# Shaping a minibinder against a Steinhofvirus nucleotide pyrophosphohydrolase

The target is a nucleotide pyrophosphohydrolase from Steinhofvirus, or possibly one domain of it: MEKTIANWFRASTPQPQPQNLSTQLGCHFEEVAEMLDTLNGHSEYAQYVLSNALNALEVLSNYCKENAGMITLEEGMRAEFLDAICDQVVTGMGCAVLHNMDPHFALIEVNRSNWSKFVNGQPVRDPNTQKIMKGPDYFKPDLSKFV

The starting design is a 93-residue minibinder: SKLAERVIKAAIKQGEKILELVKAKKVTAESIRAALDKILEAAGNDKELRQLIEHNLDFLLKRHKKGKLKDPIKAKYYVLAMINNISKFALSR

Structure prediction before any mutation:
Amino acid sequence: MEKTIANWFRASTPQPQPQNLSTQLGCHFEEVAEMLDTLNGHSEYAQYVLSNALNALEVLSNYCKENAGMITLEEGMRAEFLDAICDQVVTGMGCAVLHNMDPHFALIEVNRSNWSKFVNGQPVRDPNTQKIMKGPDYFKPDLSKFV
Amino acid sequence: SKLAERVIKAAIKQGEKILELVKAKKVTAESIRAALDKILEAAGNDKELRQLIEHNLDFLLKRHKKGKLKDPIKAKYYVLAMINNISKFALSR
């Protein structure tokens, strides 16, 4: 199995259940909120706009993580969902490139770090929380050379 | 409704209390929890409104942990976002 991002998720959750789908949506919205937390508004109106969006995304993220099956992909919208995901990746890469960062190699480092959580290419889950544990060879990504 | 009026008034009152603590540089995780507990009391037994208030507690606690509440302008708009969020849903109840 190639150590791609997609294959990491296939290995970590081979039979996704409604809770897994809802949790992953929440995790994604949380990452958008984290990006907003790095931005600064240079007027009160700008700060108002940022703060409202940040609040809404964090509430939505927590809701998704806590309420499996309540927010799901709409029937018949699979192609549009995938297209939106791809556009988020393209525009996210654009945000980094236009700020003179190296998102290509940064993402490779993040992926390498995520795979380092596994033991012999396999996830190890905490029996109590079901979270993926950090194996003995785990390393935190170092993005400092790509910013 | 009486529920919406009670919850909105509590959200505004407790939001103002948090901002006073920010201005005095006395805001703590415990003081944020205490303020949101008062809003939860106003919500009574409405489970979804209580869940929303808890999510707003998490939102403010995260901003506190990240040191974002040390900036009074940011703190003002984070607290206003909480008040707006709770108030809009409370009015739907």
């Amino acid at each position: 199995m190639e150590k791609t991002i997609a294959n990491w998720f296939r290995a970590s959750t081979p039979q996704p259940q409604p809770q897994n789908l809802s949790t992953q949506l929440g995790c994604h919205f949380e990452e958008v909120a984290e990006m907003l937390d790095t931005l600064n508004g240079h007027s009160e109106y700008a700060q108002y706009v940022l703060s409202n969006a940040l609040n809404a995304l964090e509430v939505l993220s927590n809701y998704c993580k806590e309420n499996a099956g309540m927010i799901t992909l709409e029937e018949g919208m699979r192609a549009e969902f995938l297209d939106a995901i791809c556009d988020q990746v393209v525009t996210g890469m654009g945000c980094a490139v236009l700020h003179n960062m190296d998102p290509h190699f940064a993402l490779i480092e993040v992926n390498r770090s995520n795979w380092s959580k596994f033991v012999n290419g396999q996830p190890v889950r905490d029996p109590n929380t079901q979270k993926i544990m950090k194996g003995p060879d785990y390393f935190k990504p170092d993005l400092s050379k790509f910013v | 409704s009486k529920l919406a009026e009670r919850v909105i008034k509590a959200a505004i009152k407790q939001g103002e209390k948090i901002l006073e603590l920010v201005k005095a540089k006395k805001v703590t995780a415990e003081s944020i929890r205490a303020a949101l507990d008062k809003i939860l009391e106003a919500a009574g037994n409405d489970k979804e409104l209580r869940q929303l208030i808890e999510h707003n507690l998490d939102f403010l606690l995260k901003r506190h942990k990240k040191g974002k509440l040390k900036d009074p302008i940011k703190a003002k708009y984070y607290v206003l976002a909480m008040i707006n969020n709770i108030s809009k849903f409370a009015l739907s109840r």

The site is mostly helical. It includes the target's acidic Glu30, Glu34, Asp37, Glu44, Glu58 and Glu66, polar residues such as Ser51 and Asn55, and the more hydrophobic Tyr48, Leu54, Val59 and Tyr63. The binder faces it with helix 3, helix 4 and the loop between them.

All structures and outcomes here are computed predictions, and none comes from an experiment. Each design adds binder substitutions to the working design, the best so far, and is compared with it.

## Helix 3 and the adjoining loop

What happens with asparagine in place of Asp58 and tyrosine in place of Lys68?

The modelled interaction gets weaker, so neither is kept. On helix 3, Asn58 only grazes the target's Asn62, as the aspartate does. In the loop, Tyr68 rests against the target's Asp37 but lacks the lysine's hydrogen bond to that backbone. This loss may outweigh small packing gains elsewhere.

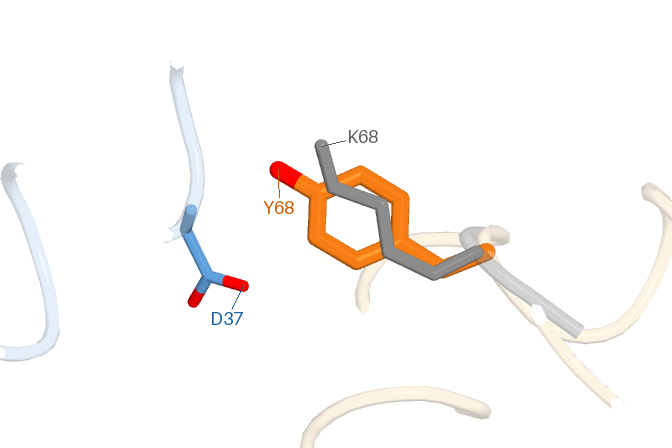
Tyrosine in place of Lys68 near the target's Asp37, with the old side chain in gray, the new one in orange and target residues in blue. These views use one predicted model apiece and draw its polar contacts as dashes; the text counts only contacts that most of the models share.

And with lysine in place of Asp58?

This substitution is expected to enhance affinity, and it enters the working design. Where the aspartate makes almost no contact, Lys58 forms a salt bridge with the target's Glu66. Trading a negative charge for a positive one probably suits this acidic surface.

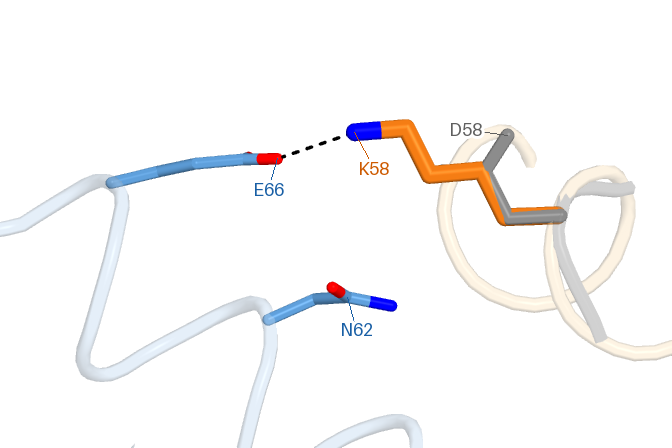
Lysine in place of Asp58, with the target's Asn62 and Glu66.

## Helix 4 and position 55 of helix 3

How does the design respond to lysine in place of Tyr78?

It is strongly disfavored by the calculation, and Tyr78 stays. The helix 4 ring lies against the target's Ser51, whereas the lysine hydrogen-bonds to that serine and touches Leu54. The binder's Lys76 also loses its salt bridge to the target's Glu44. A flexible, charged chain may support this patch less well than a ring.

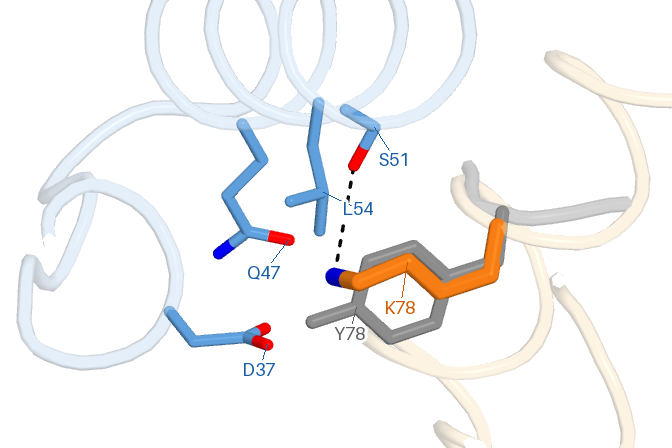
Lysine in place of Tyr78, with the target's Asp37, Gln47, Ser51 and Leu54.

What comes of methionine in place of His55 and phenylalanine in place of Tyr77?

The pair is predicted to destabilize the complex and is dropped. His55 packs against the target's Val59, Asn62, Tyr63 and Glu66 and hydrogen-bonds to Glu66; methionine retains only Val59 and Tyr63. Phe77 preserves the tyrosine's packing but has no hydroxyl to bond with the target's Glu44. The binder's Gln51, Lys62 and Lys76 lose polar contacts too, so the cost could have several sources.

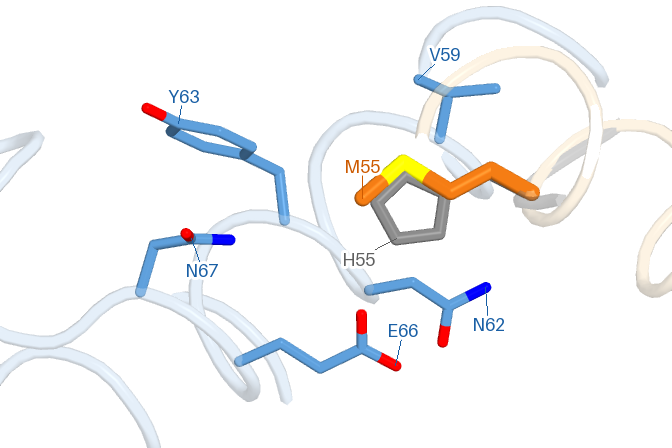
Methionine in place of His55, with the target's Val59, Asn62, Tyr63, Glu66 and Asn67.

What about lysine in place of His55 with asparagine in place of Ala81?

This design is expected to reduce affinity greatly and is set aside. No reliable binding arrangement emerges, so its contacts cannot be read. It gives up both the histidine ring and the small alanine that sits against the target's Ser51 and Asn55, and either change could be responsible.

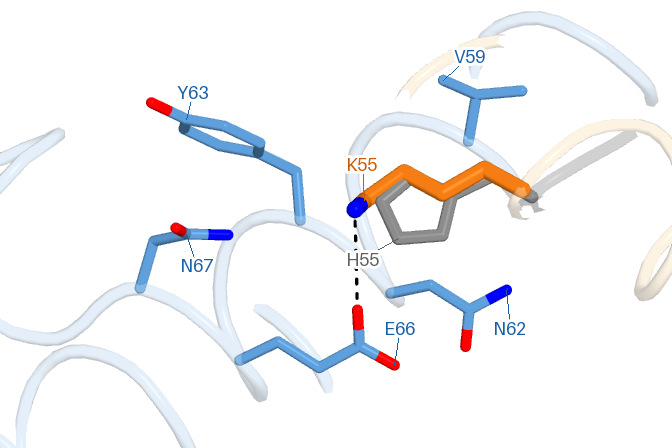
Lysine in place of His55, with the target's Val59, Asn62, Tyr63, Glu66 and Asn67.

What does tyrosine in place of Ala81 do alone?

The modelled interaction gets much weaker, and the alanine remains. Again the binder's placement is uncertain. Ala81 lies close against the target's Ser51 and Asn55, so there is probably too little room for a large ring.

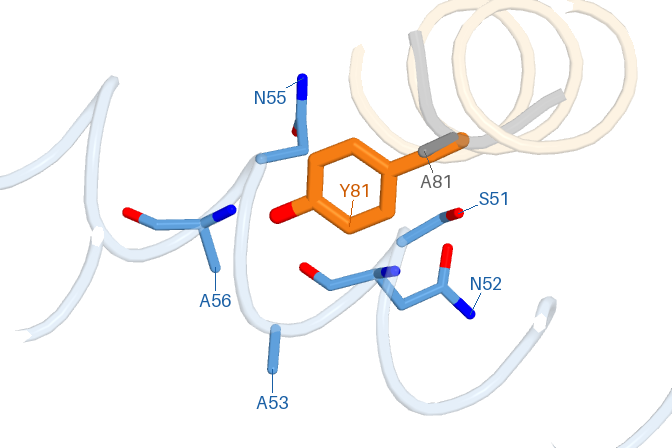
Tyrosine in place of Ala81, laid onto the earlier design's pose, with the target's Ser51, Asn52, Ala53, Asn55 and Ala56.

How does tyrosine in place of His55 fare alongside threonine in place of Ser92?

The pair is predicted to stabilize the complex, and both are carried forward. Tyr55 keeps the histidine's contacts and adds a hydrogen bond to the target's Asn67, although the binder's Gln51 lets go of the target's Glu66. Position 92, at the end of helix 4, has no lasting target contact either way. The longer ring is the likelier contributor, but it is not tested alone.

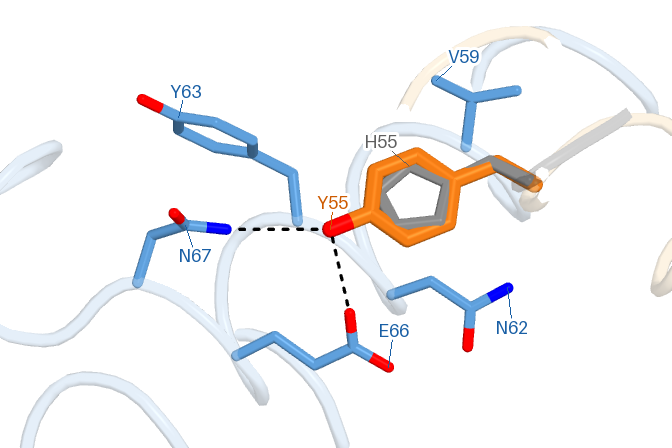
Tyrosine in place of His55, with the target's Val59, Asn62, Tyr63, Glu66 and Asn67.

## Polar contacts along helix 3, the loop and helix 4

What follows from proline in place of Lys58 and arginine in place of Lys68?

The calculation strongly disfavors this design, and both lysines stay. Arg68 preserves the hydrogen bond to the backbone of the target's Asp37, but Pro58 loses the salt bridge to Glu66. Proline also tends to disrupt helices, making it the more plausible cause. Contacts gained on helix 4 do not compensate.

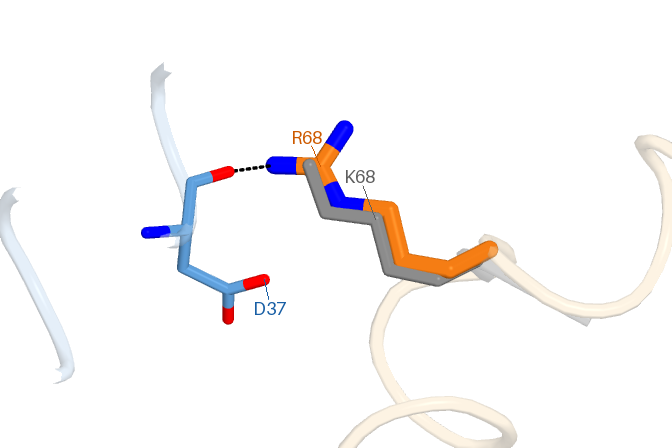
Arginine in place of Lys68, with the target's Asp37.

What is the effect of serine in place of Asn56?

It is expected to reduce affinity and is not adopted. Asn56, on helix 3, hydrogen-bonds to the target's Asn55, which serine seems too short to reach. The binder's Asn85 picks up a bond to that residue, apparently without making up the difference.

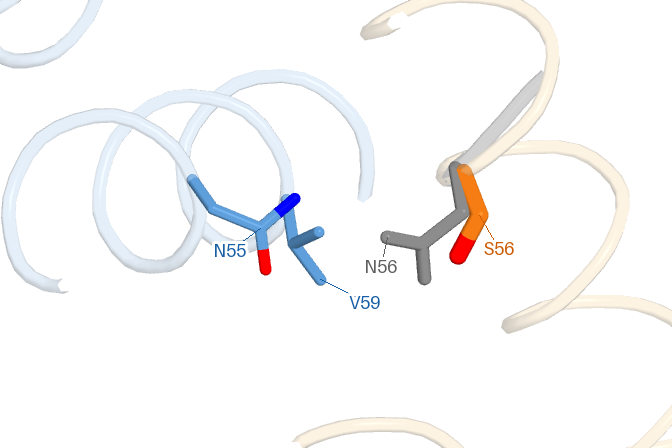
Serine in place of Asn56, with the target's Asn55 and Val59.

What if leucine goes in place of Lys68 and aspartate in place of Lys76?

The complex is predicted to be greatly destabilized, so neither is retained. Leu68 touches the target's Asp37 without the backbone hydrogen bond. Asp76 loses the salt bridge to the target's Glu44, and the binder's Tyr77 loses its bond there too. Removing positive charges and adding a negative one probably works against this acidic site.

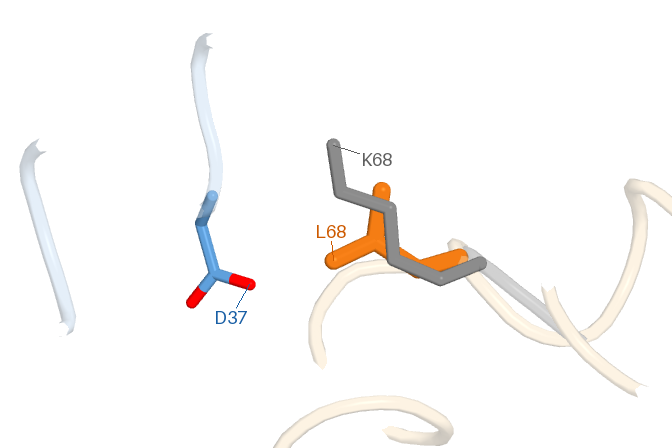
Leucine in place of Lys68, with the target's Asp37.

## The aromatic positions and their neighbors

How do tyrosine in place of Phe59 and asparagine in place of Tyr77 work together?

The modelled interaction becomes far weaker, and the pair is discarded. On helix 3, Tyr59 keeps the phenylalanine's packing against the target's Asn55 and Glu58 but loses Leu54. Asn77 bonds to the target's Gln47 while abandoning Glu44 and Tyr48. The binder's Lys68, Lys76 and Tyr78 also lose contacts, suggesting a wider shift.

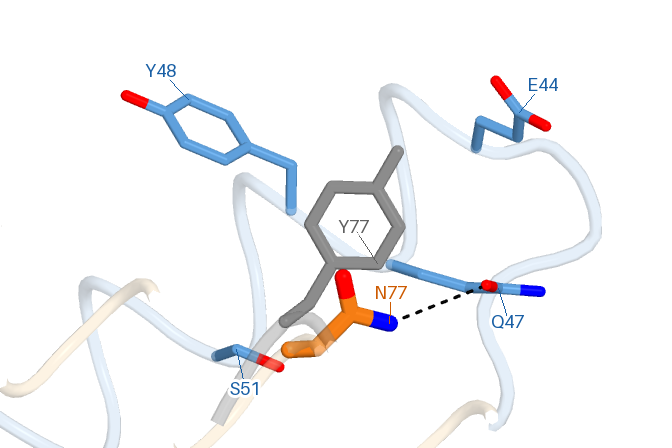
Asparagine in place of Tyr77, with the target's Glu44, Gln47, Tyr48 and Ser51.

What happens with histidine back in place of Tyr55 and alanine in place of Lys58?

This combination is disfavored by the calculation, leaving the working design unchanged. Histidine preserves the packing but misses the target's Asn67, and alanine cannot form the salt bridge to Glu66. The binder's Gln51 regains its bond to that glutamate, which appears insufficient.

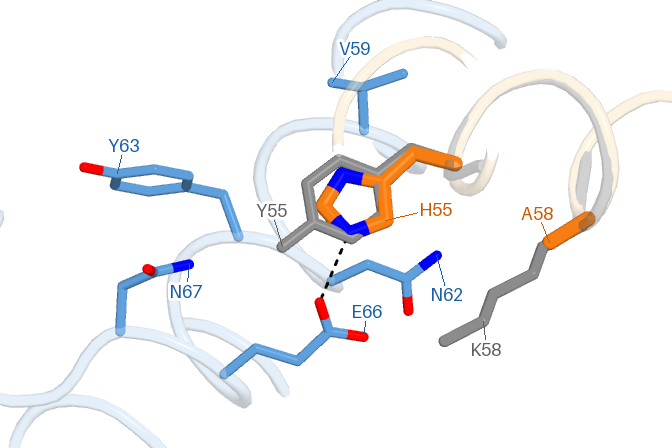
Histidine in place of Tyr55 and alanine in place of Lys58, with the target's Val59, Asn62, Tyr63, Glu66 and Asn67.

And with alanine in place of Tyr55 and valine in place of Lys58?

These are expected to reduce affinity sharply, and neither is kept. Of the tyrosine's partners on the target, Ala55 reaches only Val59, while Val58 merely brushes Asn62. Neither position now holds the target's Glu66, and losing the ring's broad packing probably adds to the cost.

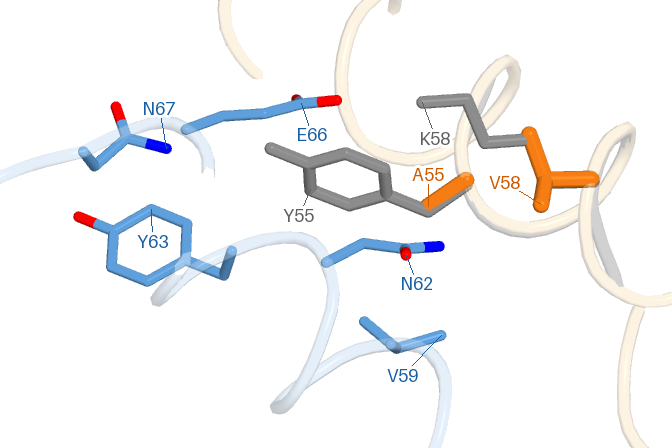
Alanine in place of Tyr55 and valine in place of Lys58, with the target's Val59, Asn62, Tyr63, Glu66 and Asn67.

What does glutamine in place of Tyr77 do?

It is predicted to destabilize the complex, so the tyrosine stays. Glutamine still lies against the target's Gln47 and Tyr48 but neither packs against Glu44 nor bonds to it. This lone substitution suggests that the tyrosine's reach to Glu44 matters.

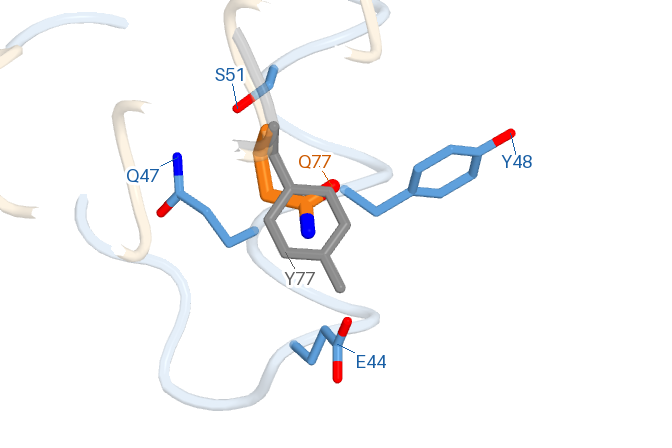
Glutamine in place of Tyr77, with the target's Glu44, Gln47, Tyr48 and Ser51.

How does the design take arginine in place of Tyr55 and histidine in place of Arg63?

The modelled interaction gets much weaker, and both are dropped. Arg55 forms a salt bridge with the target's Glu66 but loses Asn62 and Asn67. On helix 3, Arg63 bridges the target's Asp37 and Glu58 and packs against Leu54, whereas the shorter histidine contacts only Glu58. The binder's Lys62 and Lys76 each lose a salt bridge, though Lys68 gains one. Either substitution may drive the decline.

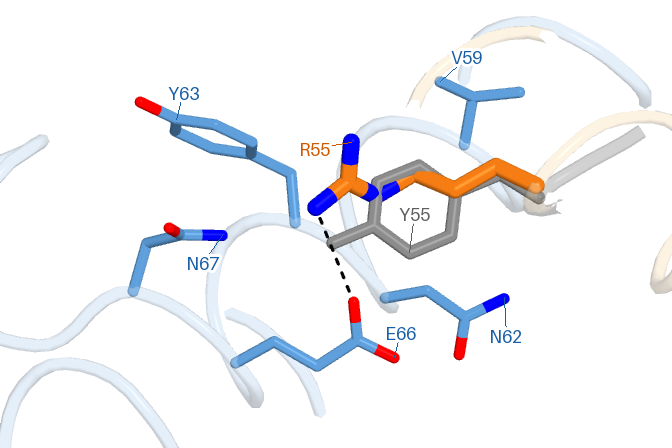
Arginine in place of Tyr55, with the target's Val59, Asn62, Tyr63, Glu66 and Asn67.

## The rim of helix 4 and the patch around the target's Glu66

What comes of serine in place of Asn85 and asparagine in place of Lys88?

The pair is favored by the calculation and joins the working design. Position 85 only skims the target's Asn55 and Val59 before and after, and position 88 makes no persistent contact. The binder's Leu52 and Ala81 gain packing on the target's Val59 and Ser51, respectively, while its Lys62 loses a bridge to Glu30. These contacts do not clearly explain the gain.

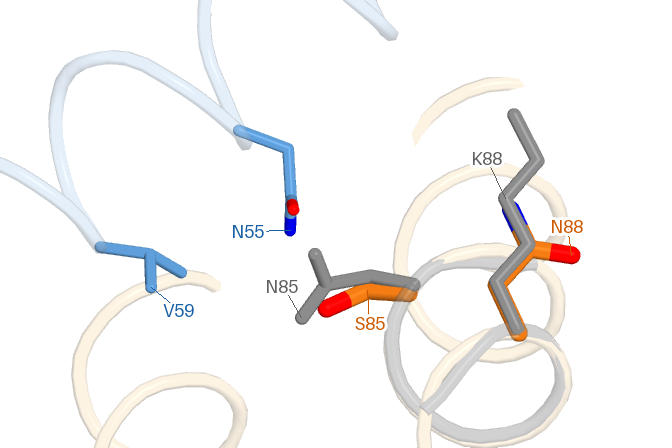
Serine in place of Asn85 and asparagine in place of Lys88, with the target's Asn55 and Val59.

What about tyrosine in place of Leu80?

Predicted affinity is essentially unchanged, and the leucine remains. Neither side chain stays in touch with the target, so the ring seems to have little to add.

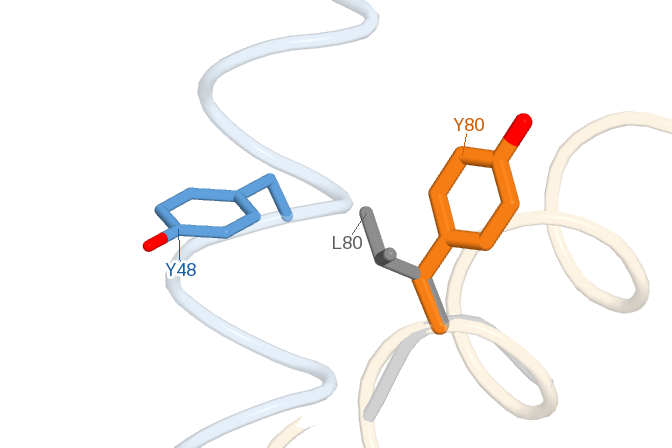
Tyrosine in place of Leu80, with the target's Tyr48.

What results from aspartate in place of Tyr55 and alanine in place of Lys58?

The design is expected to reduce affinity and is not carried forward. Asp55 trades the ring's contacts for a hydrogen bond to the target's Asn62, and Ala58 loses the bridge to Glu66. The binder's Phe59 and Lys62 also shed contacts. An acid near the target's Glu66 may be an additional burden.

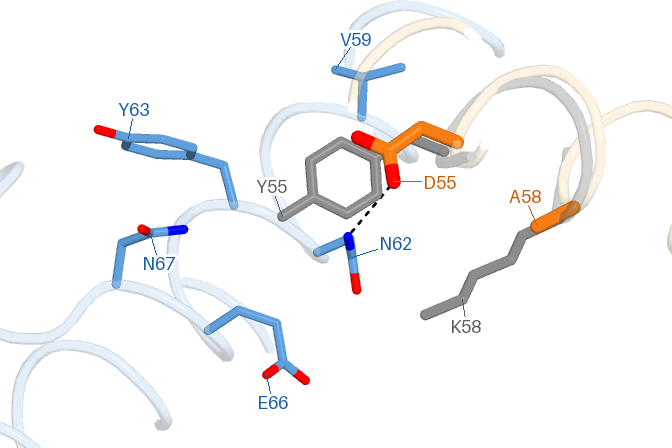
Aspartate in place of Tyr55 and alanine in place of Lys58, with the target's Val59, Asn62, Tyr63, Glu66 and Asn67.

How does aspartate in place of Asn84 fare?

The modelled interaction stays about the same, so the asparagine is retained. Both side chains only graze the target's Tyr48 and Asn52, which may be why a negative charge is tolerated here.

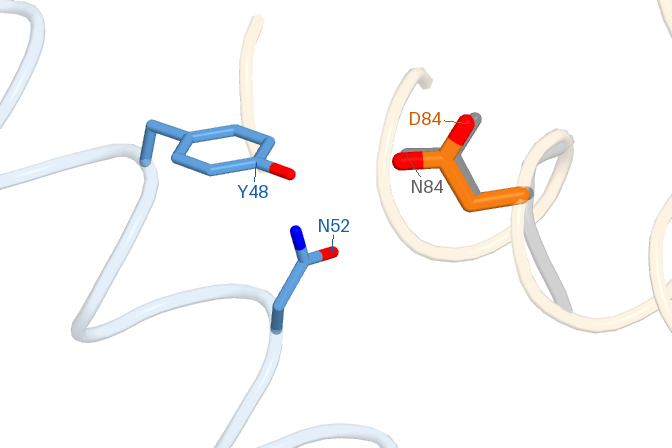
Aspartate in place of Asn84, with the target's Tyr48 and Asn52.

## The interface as a whole

The best design carries Tyr55, Lys58, Ser85, Asn88 and Thr92. Its interface is confidently modelled, and it is predicted to bind far more strongly than the starting design: SKLAERVIKAAIKQGEKILELVKAKKVTAESIRAALDKILEAAGNDKELRQLIEYNLKFLLKRHKKGKLKDPIKAKYYVLAMINSISNFALTR

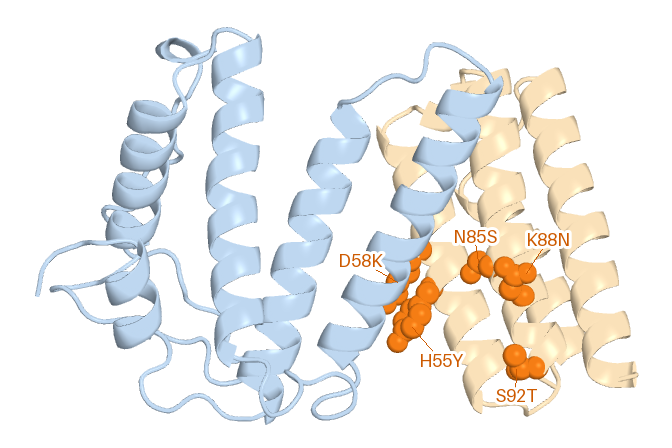
The final complex, with the target in pale blue, the binder in pale orange and side chains that differ from the start as orange spheres.

The predictions favor long, positively charged side chains opposite the target's acids. The binder's Lys58 pairs with the target's Glu66, and its Lys76 with Glu44. Its Lys62, Arg63 and Lys66 share the target's Glu34, Asp37 and Glu58, while its Lys68 bonds to the Asp37 backbone.

Rings appear to carry much of the packing. Tyrosines at binder positions 55 and 77 combine broad contact with hydrogen bonds to the target's Glu66 and Glu44, respectively. The binder's Phe59 covers the target's Leu54, Asn55 and Glu58, and its Tyr78 rests on Ser51. The calculation also prefers asparagine at binder position 56 and a small alanine at 81.

The predictions argue against bulk at 81, replacing Tyr77 or Tyr78 with flexible polar chains, and, on the evidence of paired substitutions, removing the ring at 55, putting proline in helix 3 or stripping positive charge from the interface. Positions 80 and 84 look more tolerant, and the small predicted changes around positions 85 and 88 leave their role open.